# Minibinder variants against RecO

The target was the repair protein RecO from Candidatus Yanofskybacteria.

Target sequence: MARTKAIIVKKQHTNENDQILTCYTEEFGKITAIAKSVLKRTSLQSMHLDIFNLVDFELIDSKNMPIIASTHTESAFPNLKKSMPAIEAAGYFAREIDQTMFENERDDKMWSFLVKVFTGLDQNASDRTRLNDFFSQNREELIRVSGY

Starting binder sequence: MLTRDEYYDKIGKLVVEYIKNNDYGFFDEDETDEELIESFKEFLEDIYESKSLDELKDQVKYFEEQLKKQ

A model of the two together, with the target as the first chain:
Amino acid sequence: MARTKAIIVKKQHTNENDQILTCYTEEFGKITAIAKSVLKRTSLQSMHLDIFNLVDFELIDSKNMPIIASTHTESAFPNLKKSMPAIEAAGYFAREIDQTMFENERDDKMWSFLVKVFTGLDQNASDRTRLNDFFSQNREELIRVSGY
Amino acid sequence: MLTRDEYYDKIGKLVVEYIKNNDYGFFDEDETDEELIESFKEFLEDIYESKSLDELKDQVKYFEEQLKKQ
């Protein structure tokens, strides 16, 4: 069983009420993992796997994709989720992760950058000027960190 | 009281209106307004999955107030 911190950026629902999560993780870079509905019902507490959450996963290796055995929410970023400009900014970074990054490539610089981004969007969510400046700087920084 | 889907639709339209007024953020230059609304509705469903109907109602009110401050 492996353990990693992760930022959840996308969910897909299956026919059996399982959730397939796209995440950027500290230990493994971008991964796709499955949260099985039966494991969610038997966990110690109901866990919310909302996108943008910073979580700590326990993962079970499998042939296809890691299975999420347990989740602990480290940060839900509630101020981010209340702010239209912060949601918009977070959506930009989530789409870049989903659409452009290679899976299973650990990158400590990218991890540190993404944690900074979502934390900063949350911290600056109510100040339009600070949020705009923060977004602009980190949109440019994403290009440098990703190697474009 | 609206359904969850109706609240998500309202919130998605408010976010798209905000994006168009401020020209930054979650944006693909090839998308139509309808495609953007649907894309944000999907994000909002996943962001707010844990919210109650009352919390979604409050979120709509909060976003409406944010648009008025522009």

All structures and binding effects described here were computed, so however plausible they seem, they are predictions and not measurements.

## The binder's helices and connecting loops

Variant 1 combined D46E in helix 2 with Q59D in helix 3. Predicted binding was reduced, and the starting design remained the reference. The changes lengthened an acidic side chain and added a negative charge. Neither binder had a reliably placed pose, so contacts could not explain the difference.

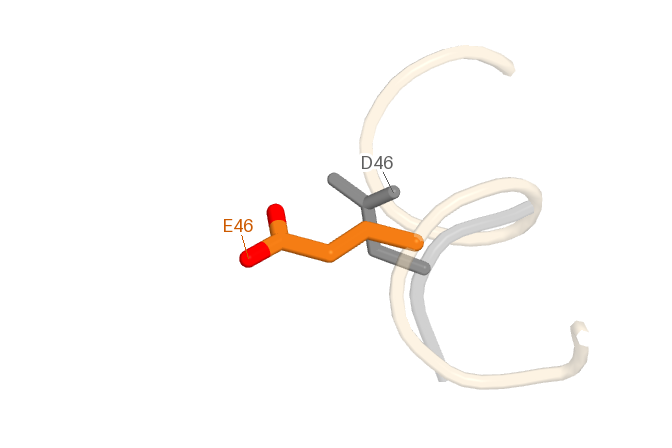
D46E, with the old binder overlaid on the new pose and no target residue near enough to draw; close-ups show old side chains in gray, new ones in orange and target residues in blue. Each close-up shows one of several predicted models, with close polar atoms joined by dashes; the text follows the consensus of the predictions, so the two can differ.

Variant 2 paired Y18L in helix 1 with E49R in the loop after helix 2. It ranked lower than the reference and was dropped. An aromatic ring gave way to a branched side chain and a charge was reversed, but the pose remained too uncertain to interpret.

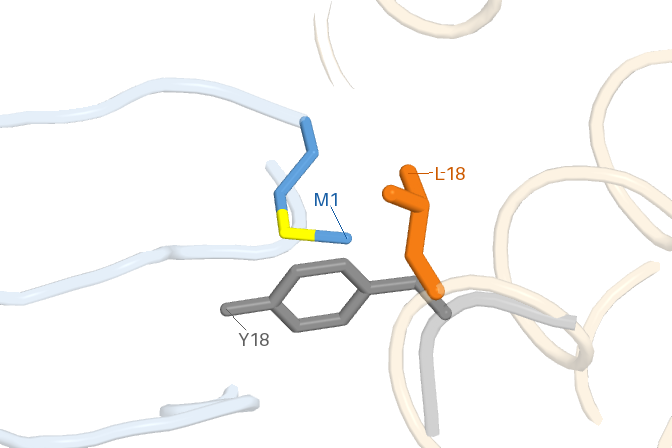
Y18L with target Met1, the old binder overlaid on the new pose.

Variant 3 carried E49I and Q59E, which were computed to be unfavorable and were not kept. The loop traded an acid for a hydrophobic residue, while helix 3 gained an acid. Again there was no dependable pose from which to infer a cause.

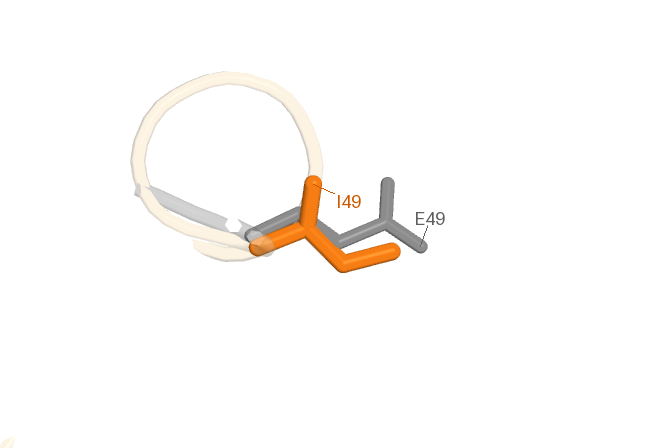
E49I, with the old binder overlaid on the new pose and no target residue within drawing range.

Variant 4 introduced Y18F in helix 1 and Y24I in the following loop. Predicted binding was essentially unchanged, and the reference stayed. Removing a hydroxyl from one tyrosine and the whole ring from the other left the binder's placement unresolved.

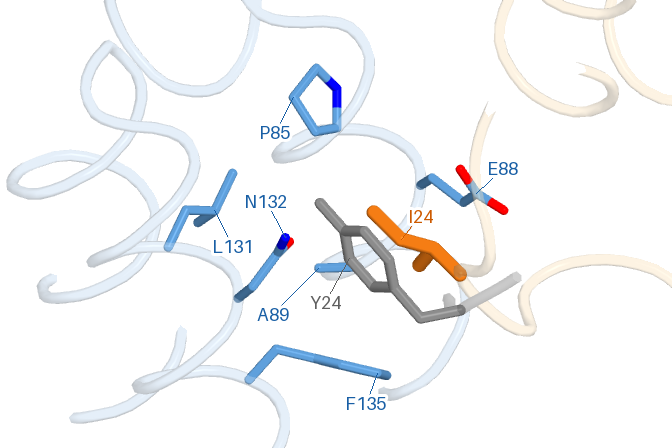
Y24I beside target Pro85, Glu88, Ala89, Leu131, Asn132 and Phe135.

Variant 5 joined E49S to L67K in helix 3. Predicted binding improved, and this became the reference. A pose could now be read, with binder Ser49 grazing target Lys11 and His13, and binder Lys67 brushing target Met84. Such faint contacts explained little. A small polar residue may have suited position 49 better than Glu, Arg or Ile, although every substitution there came with a second change.

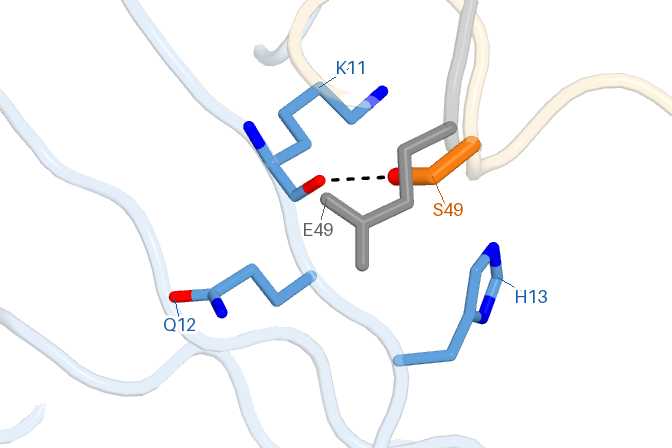
E49S near target Lys11, Gln12 and His13, the old binder overlaid on the new pose.

Variant 6 made G25S and F26M in the loop after helix 1. It ranked much lower and was discarded. In the reference, the backbone of binder Gly25 hydrogen-bonded to target Asn132, while binder Phe26 lay against target Pro85, Ala89, Leu131, Asn132 and Phe135. The variant had no trustworthy pose. The loop may have needed glycine's conformational freedom, the ring's broad surface, or both.

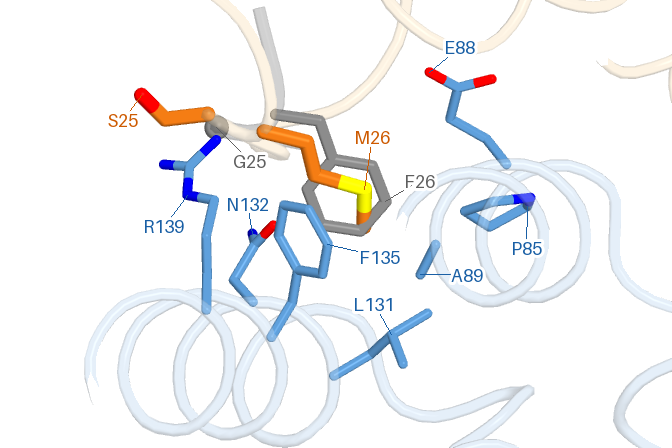
F26M and G25S overlaid on the earlier pose, with target Pro85, Glu88, Ala89, Leu131, Asn132, Phe135 and Arg139.

Variant 7 brought together E45R in helix 2 and Y48T in the adjoining loop. The pair was predicted to be strongly deleterious and was rejected. Binder Glu45 had made no persistent contact, and binder Tyr48 had only skimmed target Ile87, yet the pose became uncertain. Those sparse contacts did not account for so large an effect.

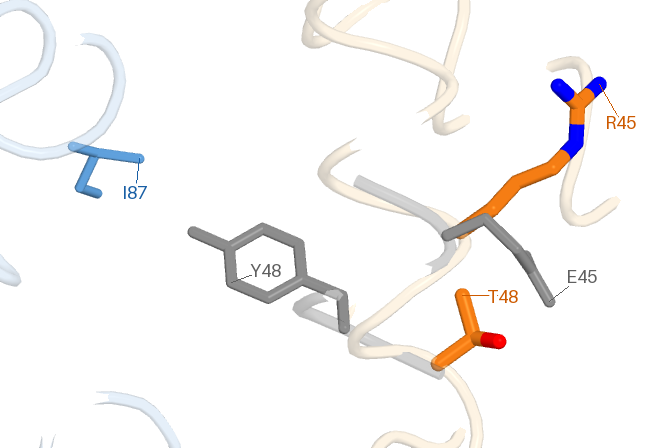
Y48T and E45R overlaid on the earlier pose, with target Ile87.

## Helix 1 and its loop, facing target Met84 and Glu88

Variant 8 combined V15F in helix 1 with N22S in the following loop. Predicted binding improved greatly, making it the new reference. Binder Val15 had touched target Met84, and the larger Phe15 reached Ile87 as well, plausibly covering more of this hydrophobic patch. Binder Asn22 had made a backbone hydrogen bond to target Arg128, whereas Ser22 hydrogen-bonded to target Glu88, a natural acceptor for a hydroxyl.

The pose also shifted. Binder Tyr18 and Tyr24 settled against target Glu88, with Tyr18 hydrogen-bonding to it. The binder gave up contacts from Ile19 to target Pro85 and from Tyr24 to target Arg128, along with Gly25's bond to target Asn132. The gain could not be assigned to either change alone.

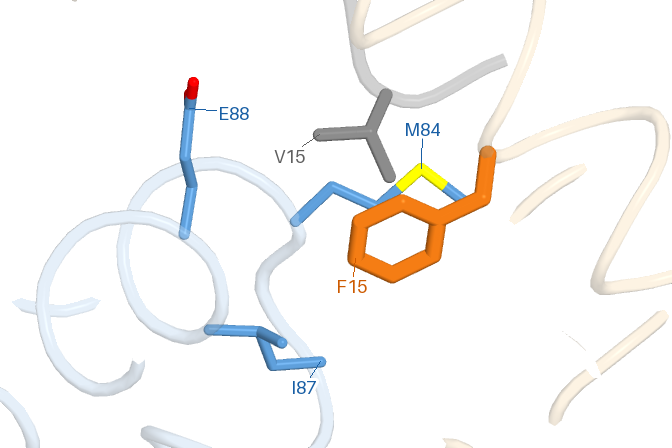
V15F beside target Met84, Ile87 and Glu88.

Variant 9 carried Y18I and the loop change D23K. It was computed to be highly unfavorable and was set aside. Binder Tyr18 had covered target Met84, Pro85 and Glu88 and hydrogen-bonded to Glu88, while binder Asp23 had hydrogen-bonded to target Asn132. No reliable pose survived. Isoleucine lacks tyrosine's flat face and lysine cannot accept a hydrogen bond through its charged side chain, so either could have contributed.

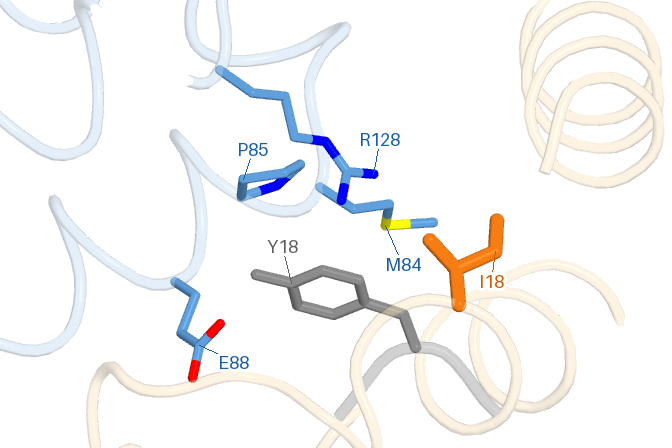
Y18I with target Met84, Pro85, Glu88 and Arg128.

Variant 10 paired Y18R with Q70F at the binder's C-terminus. Predicted binding was reduced, so the reference stood. Binder Arg18 stayed against target Pro85 and formed a salt bridge with Glu88, but it left Met84 and approached the like-charged Arg128. Binder Gln70 had brushed target Arg128, while Phe70 found no lasting partner.

Binder Phe40 gained contact with target Met84, but the binder's Phe15, Ile19 and Asp46 lost their links to target Ile87, Glu88 and His13, respectively. Repulsion and lost packing may have outweighed the salt bridge.

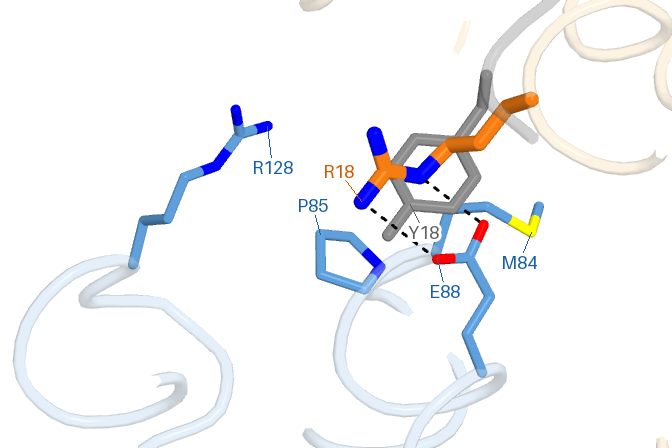
Y18R with target Met84, Pro85, Glu88 and Arg128.

Variant 11 introduced F15V and D23N. It ranked far below the reference and was not retained. The changes removed the binder ring that had spanned target Met84 and Ile87 and neutralized the acid that had bonded to target Asn132, and the binder could no longer be placed reliably. This fitted a need for bulk at position 15, but both substitutions of Asp23 had also accompanied large drops, leaving the cause open.

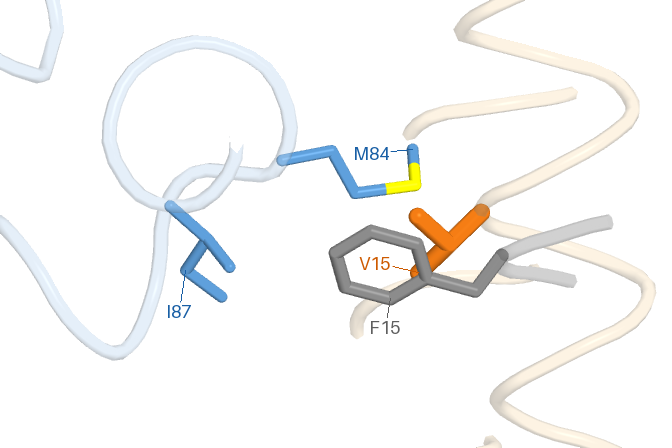
F15V beside target Met84 and Ile87.

Variant 12 made F26H in the loop and F43M in helix 2. Together they were predicted to be neutral, and the reference was kept. Binder Phe26 had rested on target Glu88 and Tyr92, whereas His26 made no stable contact. Binder Phe43 had nestled against target Ile51, Phe52 and Ile87, while Met43 only grazed the two isoleucines. The contacts did not explain why this cost so little, but neither ring appeared essential in this pose.

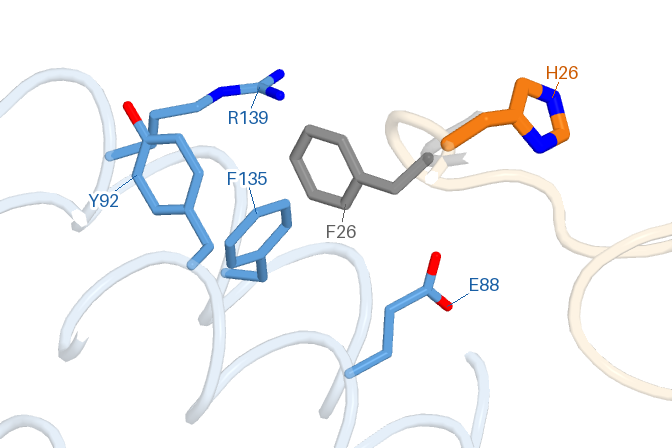
F26H near target Glu88, Tyr92, Phe135 and Arg139.

Variant 13 combined Y24L in the loop with Y62I in helix 3. The pair was predicted to be beneficial and was carried forward as the reference. Binder Tyr24 had contacted target Pro85, Glu88, Ala89, Asn132 and Phe135, with a hydrogen bond to Asn132. Leu24 retained only Glu88 and Phe135. Binder Ile62 leaned on target Lys82, as Tyr62 had.

Elsewhere, binder Gln59 exchanged packing against target Lys82 for a hydrogen bond to its backbone, and binder Gln66 also bonded to that backbone. Binder Phe63 reached target Ile87, while binder Tyr18 lost its contact and bond with target Glu88. The smaller side chains may have let helix 3 seat more closely.

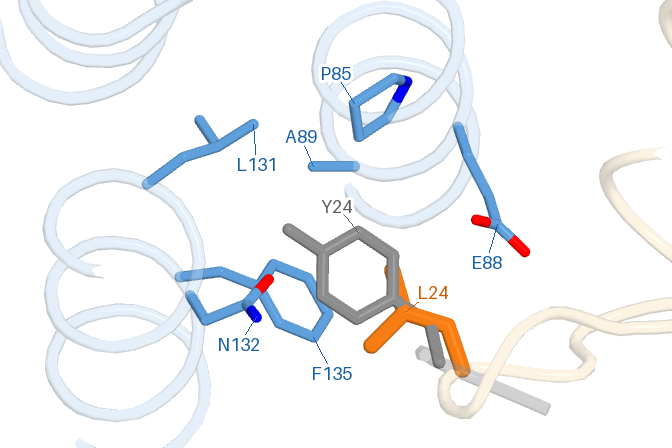
Y24L among target Pro85, Glu88, Ala89, Leu131, Asn132 and Phe135.

## Around target Asp50 and the Lys81–Pro85 stretch

Variant 14 joined E17Q in helix 1 to the loop change Y48T. Predicted binding stayed about the same, and neither was adopted. Binder position 17 had no steady contact either way. Binder Tyr48 had lain along target Lys81 and hydrogen-bonded to its backbone, whereas Thr48 only skimmed target Asp50 and Lys81.

Binder Ser50 lost its hold on target Met47 and Asp50. In possible compensation, binder Ile47 and Gln59 formed hydrogen bonds with target Lys81, and binder Leu44 met target Ile87. Y48T was thus tolerated here, suggesting that variant 7's drop depended on E45R or on the earlier pose.

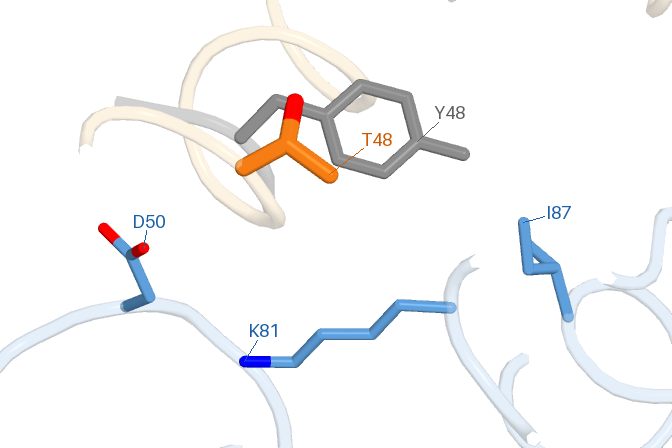
Y48T near target Asp50, Lys81 and Ile87.

Variant 15 carried the loop change S50N and Q66I in helix 3. Predicted binding was sharply reduced, and the reference remained. Binder Ser50 had touched target Met47 and bonded to Asp50 through both backbone and side chain. Binder Gln66 had rested on target Ser83, hydrogen-bonded to the backbone of Lys82 and Met84, and used its own backbone to bond to Arg128. The variant lacked a credible pose. Isoleucine cannot replace the amide's hydrogen bonds, and asparagine may have fitted poorly beside target Asp50.

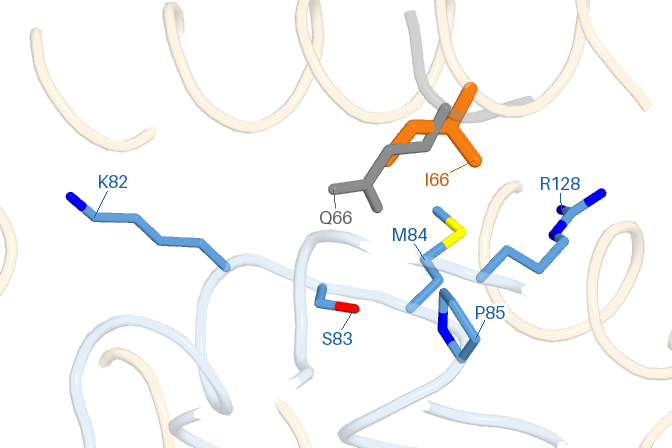
Q66I with target Lys82, Ser83, Met84, Pro85 and Arg128.

Variant 16 paired Y18E in helix 1 with F63D in helix 3. It was computed to be very unfavorable and was discarded. Binder Tyr18 had covered target Met84 and Pro85. Glu18 kept Met84 and formed a salt bridge with target Arg128, but sat close to the like-charged Glu88. Binder Phe63 had spanned target Met84 and Ile87, while Asp63 touched only Met84.

Binder Ile19 also lost target Glu88, and binder Ser49 and Ser50 lost their backbone bonds to target Asp50. Placing acids against a hydrophobic patch was probably costly, and at position 18 either charge met a repelling neighbor.

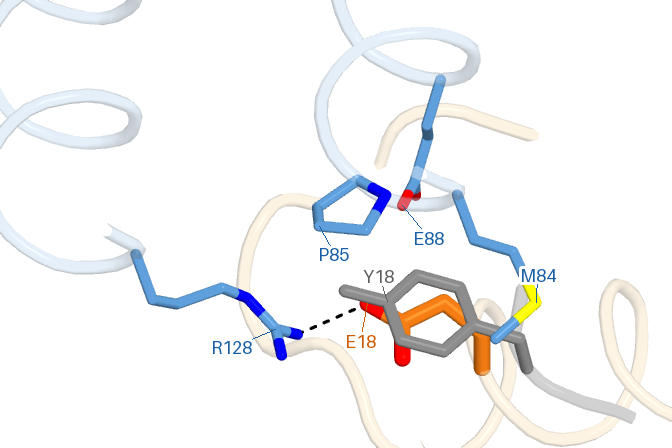
Y18E with target Met84, Pro85, Glu88 and Arg128.

## The complex and the target's preferences

Variant 13 was the best design overall. It carried V15F, N22S, Y24L, E49S, Y62I and L67K, ranked far higher than the start, and had a confidently predicted interface.

Final binder sequence: MLTRDEYYDKIGKLFVEYIKNSDLGFFDEDETDEELIESFKEFLEDIYSSKSLDELKDQVKIFEEQKKKQ

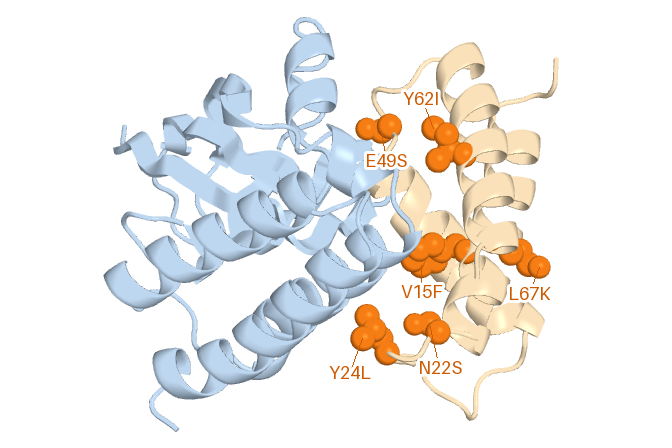
The whole final complex, with the target in pale blue, the binder in pale orange and side chains that differ from the start as orange spheres.

Because changes came in pairs, preferences at single positions remained inferences. The predictions favored aromatic binder residues over the target's Met84, Pro85 and Ile87, supplied by Phe15, Tyr18 and Phe63. Around this center, they favored a small hydroxyl at binder position 22 for target Glu88, and medium-sized aliphatic residues at 24 and 62 against target Phe135 and Lys82.

The favored polar contacts came from binder Gln59 and Gln66 along the target backbone at Lys82 and Met84, and from binder Ser49 and Ser50 at target Asp50. Nearby, binder Asp46 bonded to target His13 and the Ile51 backbone, while binder Ile47 covered target Ile51 and Phe52. The rings at binder positions 26, 43 and 48 appeared more replaceable in the later pose.

The predictions argued against either charge at binder position 18, which lay between target Glu88 and Arg128, and against an acid at 63. They also disfavored variants that shrank binder Phe15, replaced Asp23, or swapped out Ser50 and Gln66 together.